Tuning an antibody Fv against a Caulobacteraceae HPt domain

The site on this HPt domain-containing protein from Caulobacteraceae mixes two kinds of chemistry. Aspartates and glutamates lie among leucines on a mostly helical surface, with a histidine and tyrosine patch nearby. A binder has to cover the nonpolar parts while compensating any carboxylate it takes away from water.

Target: MTTADPLAPLRAKFLVRVADDLARLRAADTSMKDRHYIVHRLAGAAGVFGYAGVTDLARDLDDLLLDQGEAPPEAFAELIAALEGLG

Starting Fv: VH: EVKLVESGGGLVAPGGSLKLSCAASGFDISRYSMSWVRQTPEKRLEWVAYIYIKVYATYYPDTVKGRFTISRDNAKNTLYLQMSSLKSEDTAIYYCIRKTYSSVYWGQGTTLTVSS VL: DVLMTQTPLSLPVSLGDQASISCRSSQTLQYRYGDQALEWYLQKPGQSPKLLIYRVNNRSSGVPDRFSGSGSGTDFTLKISRVEAEDLGVYYCFQRADGRNTFGGGTKLEIK

The two are predicted to dock like this:
């Protein structure tokens, strides 16, 4: 096994976490604080692994949640769709 | 060269209505969250409206909620602030703002005076 | 709901001096994962405000490195290491949290 991709272990952990992220974002009883935690983590992390679409959506949503403390369900639906496309 | 040009300010009696416009150039308004901030005669800055980039969602502080409506016309690349039930406290310079996480562009402002 | 108190209200300086402006919030700004959405703006005479610092200590694009921000919790500081004539004007702090976005009252940086 070569070591040419030093990010591979971190990428694998990120992708494993996405399944949990999706379950939490889909659940009706997940608090806005917990939704924001997920969004904030994605805004900081997804760009490292080249997931520009997820990164852009997460950063915009993170900024909205920071400013307003809430967001419409449609904004989360876009992020959910982008996460479902990772694979 | 991002440019934001507000217009539509003027003198209005208490209880009146007015619609402000903000013509945007150098960027596509549909790709940015936009906001209105006002500066009172006492030089205090107050946020008064926010519109989100991705889906239609608008936000207001309690001081103007129910009286002010932010909107945009993407085809005209123009942001609006519809104001009603105006009070003397609404007297201010109104600035149109394009914001991102790390950058903010302000227009030149347009003045609203609410006076008998 | 979050009151932002700036001191001093007026700060007379000589060119080349260091300047320090304080901003205190009525509540901690450490709400979300340690993040603090504290910003600094400069309004030069006859101009609209411009963003200098975001997230406590990050300089906006094009802002000279003589500007620096610091602080945590309720106490925040903007420093200018060597004041230049172009730095004169009114400085505002601003916090963004849970729809309670508020500005400080301003600090005027002016020549002695």
């Amino acid at each position: 096994m070569t070591t040419a991709d030093p990010l591979a272990p971190l990428r694998a952990k990120f992708l494993v976490r996405v399944a949990d992220d999706l379950a939490r974002l889909r659940a009706a009883d997940t608090s806005m604080k917990d939704r924001h935690y997920i969004v904030h983590r994605l805004a900081g992390a997804a760009g490292v692994f080249g997931y520009a679409g997820v990164t852009d959506l997460a950063r915009d949503l993170d900024d909205l949640l920071l400013d307003q403390g809430e967001a419409p369900p449609e904004a989360f639906a876009e992020l959910i769709a982008a996460l479902e496309g990772l694979g | 060269e991002v440019k934001l040009v507000e217009s539509g300010g003027g003198l209005v009696a208490p209880g009146g209505s007015l619609k402000l416009s903000c013509a945007a150039s150098g960027f596509d308004i549909s790709r940015y969250s936009m906001s209105w901030v006002r500066q009172t005669p006492e030089k205090r800055l107050e946020w008064v409206a926010y519109i989100y980039i991705k889906v239609y969602a608008t936000y207001y502080p309690d001081t103007v909620k129910g009286r002010f409506t932010i909107s945009r016309d993407n085809a005209k690349n123009t942001l609006y602030l519809q104001m009603s039930s105006l009070k003397s406290e609404d007297t201010a310079i109104y600035y149109c703002i394009r914001k991102t996480y790390s950058s903010v562009y302000w227009g030149q402002g347009t003045t609203l005076t609410v006076s008998s | 709901d979050v009151l932002m108190t700036q001191t001093p209200l007026s700060l007379p300086v000589s060119l080349g001096d260091q300047a320090s402006i304080s901003c205190r919030s009525s509540q901690t700004l450490q709400y979300r994962y340690g993040d603090q959405a504290l910003e600094w703006y400069l309004q030069k005479p006859g101009q609209s405000p411009k963003l200098l610092i975001y997230r406590v200590n990050n300089r906006s694009s094009g802002v000279p490195d003589r500007f620096s921000g610091s602080g945590s919790g309720t106490d925040f500081t903007l420093k200018i290491s060597r004041v230049e004539a172009e730095d004169l004007g009114v400085y505002y702090c601003f916090q963004r949290a849970d729809g309670r976005n508020t500005f400080g009252g301003g600090t005027k940086l002016e020549i002695k």

Structures and binding changes alike come from a computed assessment of each mutant's interface, not from measurement. Numbering runs sequentially along each chain rather than following an antibody scheme. Each mutant is built on and compared with the reference, meaning the best design so far, initially the starting Fv.

1. Light-chain Y33→F is predicted to improve binding. In CDR-L1, the tyrosine lies against target H36, Y37 and H40 and hydrogen-bonds to the backbone of target K33 and Y37. Phenylalanine gives up those bonds but keeps the ring contacts, suggesting that the hydroxyl is dispensable. Light-chain D35 also loses its bond to target H40, while heavy-chain Y52 and Y59 gain bonds to the target backbone, so the benefit may be partly indirect. This mutant becomes the reference.

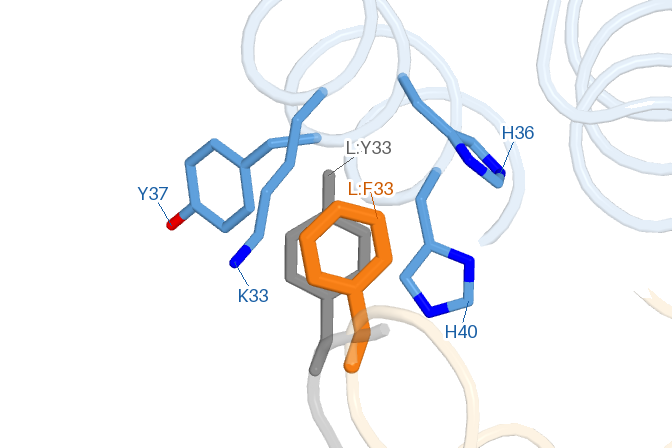
Light-chain Y33→F beside target K33, H36, Y37 and H40, with the old side chain gray, the new one orange and target residues blue. Only one of the repeated predictions is pictured each time, with dashes for its possible hydrogen bonds; a bond that most other predictions lack is treated as absent in the text.

2. Heavy-chain Y52→F / light-chain R96→S is predicted to bind far worse. In the reference, the CDR-H2 tyrosine covers target D60, L61 and L64 and bonds to the L61 backbone, while the CDR-L3 arginine pairs with target D63 and D67. The mutant cannot be placed reliably. Losing these polar groups is a plausible cause, but their effects cannot be separated.

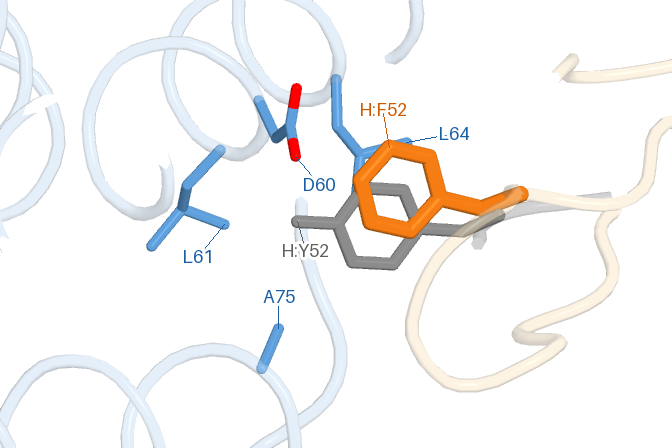
Heavy-chain Y52→F with target D60, L61, L64 and A75.

3. Heavy-chain Y52→W / K54→R / Y101→R is predicted to boost binding. Tryptophan retains the tyrosine's packing, extends to target A75 and bonds to the backbone of target D60 instead of L61. Heavy-chain R54 keeps the lysine's salt bridge to target D60 and also reaches E78. In CDR-H3, heavy-chain R101 turns a simple contact with target D63 into salt bridges with D62 and D63, although heavy-chain K99 loses its pairing with target D67. Broader coverage and better charge matching probably help, with no single replacement isolated. All three carry forward.

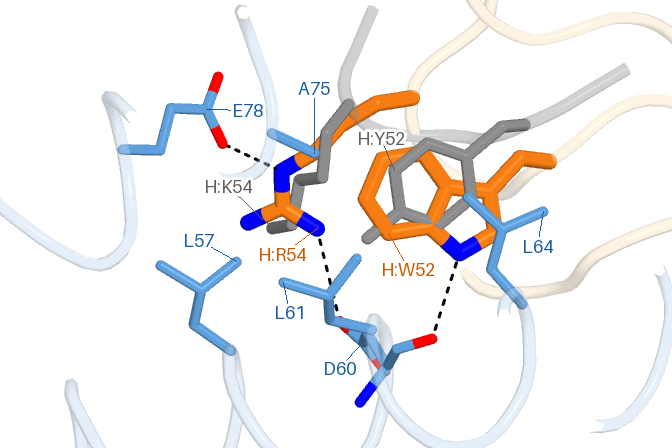
Heavy-chain Y52→W / K54→R among target L57, D60, L61, L64, A75 and E78.

4. Light-chain R100→Q is predicted to be neutral. Neither side chain at this CDR-L3 position makes lasting contact with the target, which likely explains the indifference. The reference keeps its arginine.

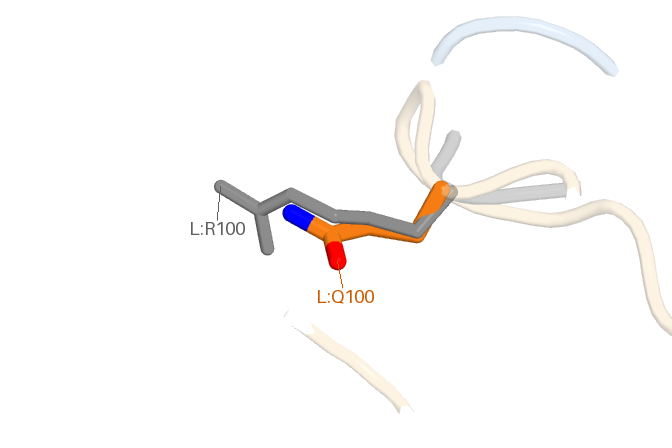
Light-chain R100→Q, with no target residue near enough to draw.

5. With light-chain R96→K, predicted binding is essentially unchanged. Lysine preserves the salt bridge to target D67 without the arginine's packing against it, so that packing seems to add little. The replacement is not kept.

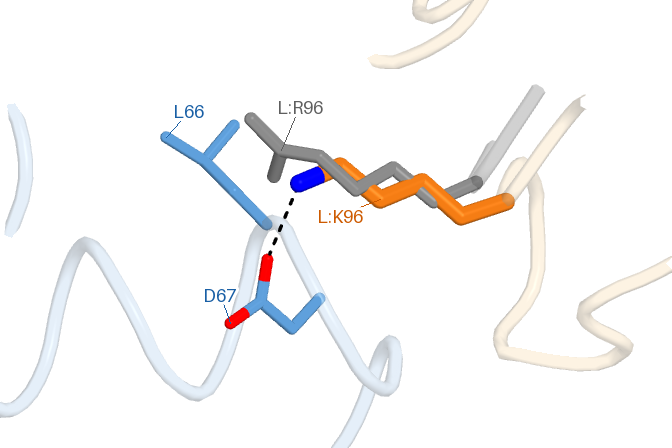
Light-chain R96→K near target L66 and D67.

6. Heavy-chain Y50→V / W52→M / Y56→E is predicted to diminish binding sharply. Heavy-chain Y50 rests on target L64, D67 and Q68, whereas valine only grazes Q68. Of the tryptophan's partners, methionine retains just target L64. Heavy-chain Y56 engages target P72, E74, A75 and E78, but glutamate finds no stable partner and may be repelled by the acids. Together, the replacements appear to strip CDR-H2 of too much contact surface.

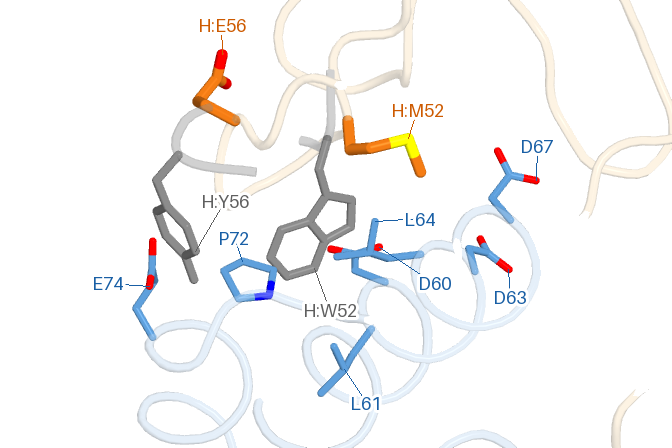
Heavy-chain W52→M / Y56→E with target D60, L61, D63, L64, D67, P72 and E74.

7. Heavy-chain Y56→R / Y59→E / R101→G is predicted to be strongly deleterious. No dependable complex emerges, so only the old contacts offer clues. Heavy-chain Y59 lies along target L64, Q68 and E70, and heavy-chain R101 pairs with target D62 and D63. Removing both tyrosine rings and that arginine, while bringing a carboxylate toward an acidic surface, could all contribute.

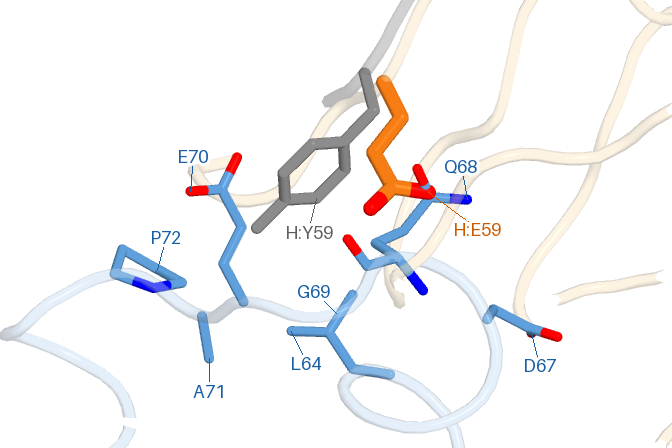
Heavy-chain Y59→E, overlaid on the reference pose, with target L64, D67, Q68, G69, E70, A71 and P72.

8. Heavy-chain Y50→G / R54→A / Y59→F is predicted to impair binding severely, and its placement is also uncertain. Glycine removes a ring from target L64, alanine cannot pair with target D60 or E78, and phenylalanine lacks the hydroxyl to bond with the target E70 backbone. Any of these losses might matter.

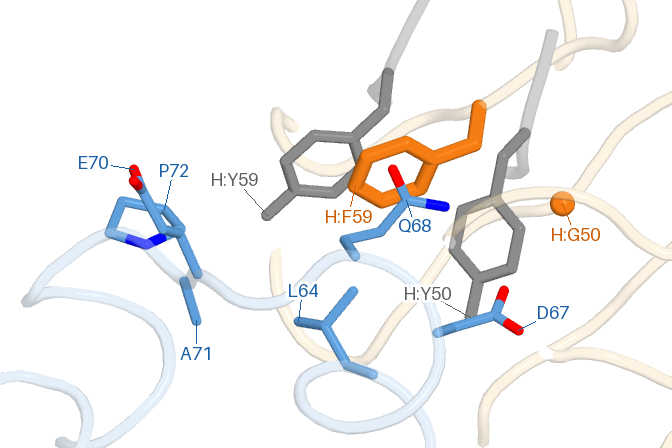
Heavy-chain Y50→G / Y59→F beside target L64, D67, Q68, E70, A71 and P72.

9. The heavy-chain W52→L / I53→K mutant is predicted to bind much worse. Lysine adds a salt bridge to target D60, which isoleucine merely touches. Leucine, however, holds only target L64, giving up D60, L61 and A75, and heavy-chain Y50 slips off target L64 and D67. The resemblance to methionine in mutant 6 suggests that an aliphatic side chain cannot stand in for the broad indole.

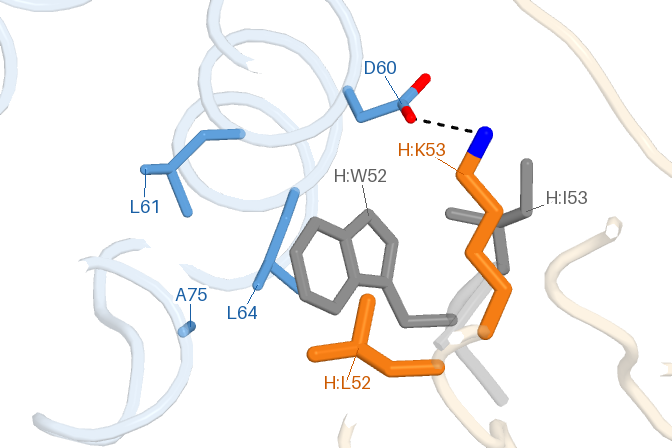
Heavy-chain W52→L / I53→K with target D60, L61, L64 and A75.

10. Heavy-chain Y56→F / light-chain R32→F is predicted to leave binding about the same. The heavy-chain ring stays against target P72 and E74 and touches A75, without the hydrogen bonds to A75 and E78. The light-chain phenylalanine drops the arginine's bonds to target H36 and G69 and leans on K33 and Y37. Those bonds seem either dispensable or offset by new contacts. The reference stands.

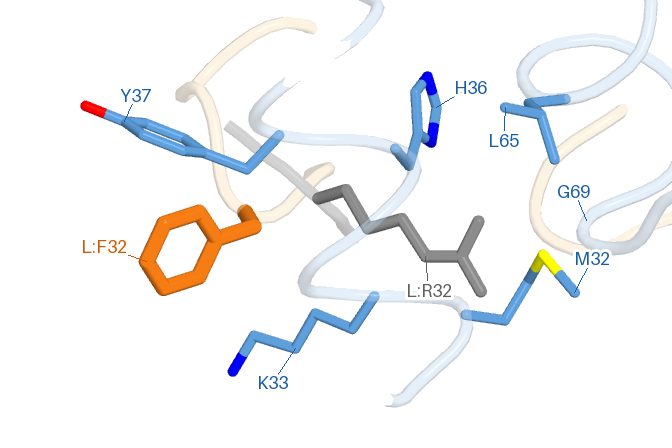
Light-chain R32→F near target M32, K33, H36, Y37, L65 and G69.

11. Light-chain Y31→Q / R32→L / R96→P is predicted to be neutral overall. Glutamine bonds to the target L66 backbone, where tyrosine has no steady partner, and leucine sits against target K33, H36 and Y37 without the arginine's hydrogen bonds. Proline forfeits the salt bridge to target D67, though light-chain D98 gains a backbone bond there. That bridge thus looks replaceable, hinting that its loss alone does not explain mutant 2. Nothing carries forward.

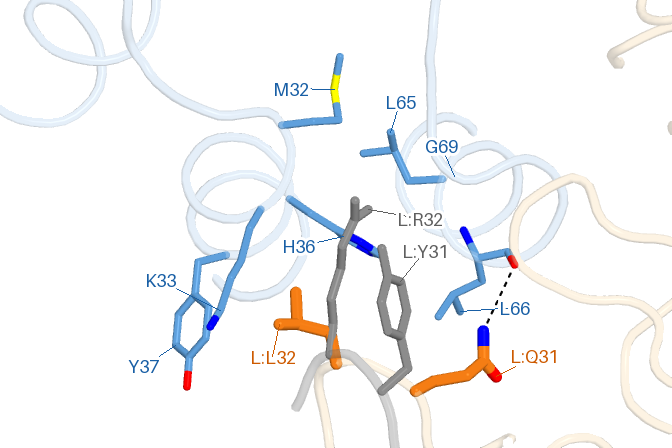
Light-chain Y31→Q / R32→L with target M32, K33, H36, Y37, L65, L66 and G69.

12. Heavy-chain Y59→S is predicted to diminish binding greatly. Serine can hydrogen-bond to target Q68, but loses the ring's packing on target L64, Q68 and E70 and the bond to the E70 backbone. This lone replacement ties the loss to one position, probably because tyrosine spans the target's helix end and adjoining loop as a short side chain cannot.

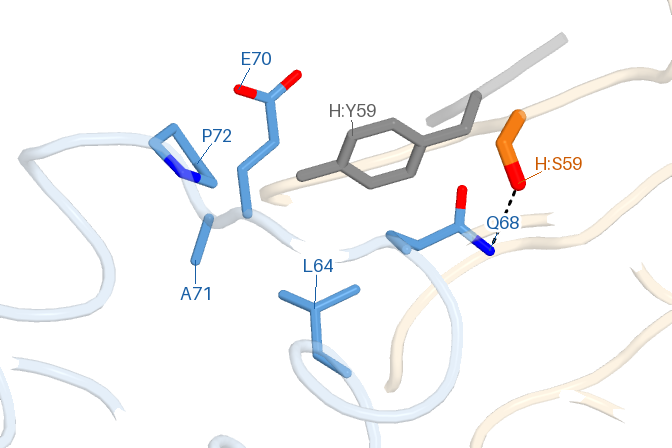
Heavy-chain Y59→S beside target L64, Q68, E70, A71 and P72.

13. Light-chain F33→W is predicted to bind about as well as the reference. The indole covers the same target H36, Y37 and H40 and adds a hydrogen bond to H40. Meanwhile, light-chain R32 loses its bond to target H36 and approaches the like charge of target R24, perhaps cancelling any gain. Phenylalanine stays.

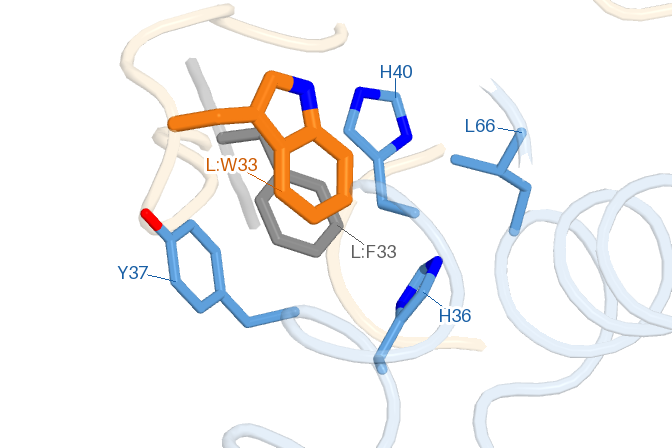
Light-chain F33→W with target H36, Y37, H40 and L66.

14. Heavy-chain Y50→S is predicted to be highly deleterious. Where tyrosine covers target L64, D67 and Q68, serine scarcely reaches Q68. Heavy-chain Y56 also loses its contacts with target P72, E74 and A75, so the missing ring may help seat the rest of CDR-H2.

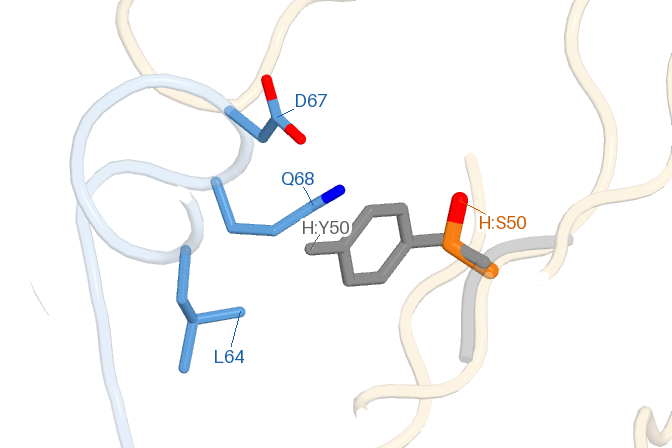
Heavy-chain Y50→S near target L64, D67 and Q68.

15. Heavy-chain I53→K / A57→I is predicted to be beneficial. Lysine keeps the contact with target D60 and adds a salt bridge, while isoleucine extends the alanine's contact with target P72 to E74 and A75. These gains apparently outweigh some packing lost by heavy-chain Y50 and Y56. Neither replacement is isolated, but the same lysine occurs in mutant 9, which points toward the tryptophan's removal as the trouble there. Both replacements are kept.

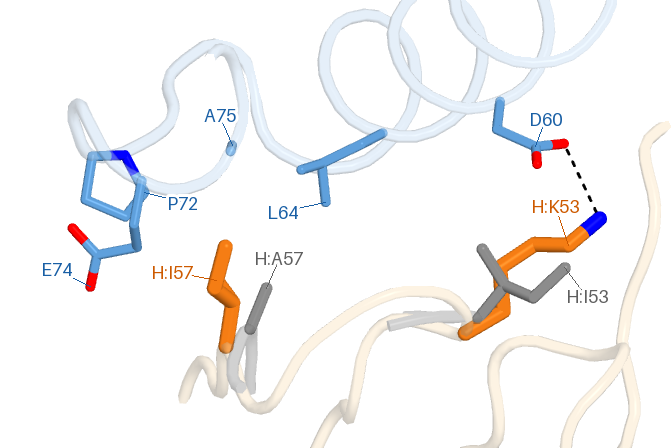
Heavy-chain I53→K / A57→I among target D60, L64, P72, E74 and A75.

Mutant 15 is the best design overall, with a confidently modelled interface, and is predicted to bind far better than the starting Fv. It carries heavy-chain Y52→W / I53→K / K54→R / A57→I / Y101→R and light-chain Y33→F.

Final Fv: VH: EVKLVESGGGLVAPGGSLKLSCAASGFDISRYSMSWVRQTPEKRLEWVAYIWKRVYITYYPDTVKGRFTISRDNAKNTLYLQMSSLKSEDTAIYYCIRKTRSSVYWGQGTTLTVSS VL: DVLMTQTPLSLPVSLGDQASISCRSSQTLQYRFGDQALEWYLQKPGQSPKLLIYRVNNRSSGVPDRFSGSGSGTDFTLKISRVEAEDLGVYYCFQRADGRNTFGGGTKLEIK

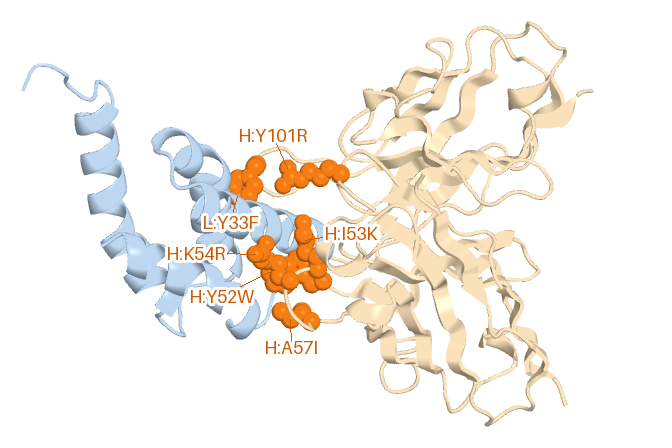
The final complex, with the target pale blue, the binder pale orange and side chains that differ from the start as orange spheres.

The predictions favor an aromatic core over target L64, formed by heavy-chain Y50, W52 and Y59. Single replacements support both tyrosines, whereas the case for tryptophan rests on combined changes. Also on combined evidence, they favor positive side chains around that core, with heavy-chain K53, R54 and R101 facing target D60, D62, D63 and E78, and a branched hydrophobic residue at heavy-chain 57 against target P72 and A75.

The light chain appears more forgiving. Phenylalanine or tryptophan at its position 33 suits the target's histidine and tyrosine patch, and its positions 31, 32, 96 and 100 accept some changes at little predicted cost. The main thing to avoid is shrinking the heavy-chain core rings, even when a new hydrogen bond or salt bridge comes in exchange. New carboxylates facing this acidic surface also look unfavorable, though they appear only alongside other losses.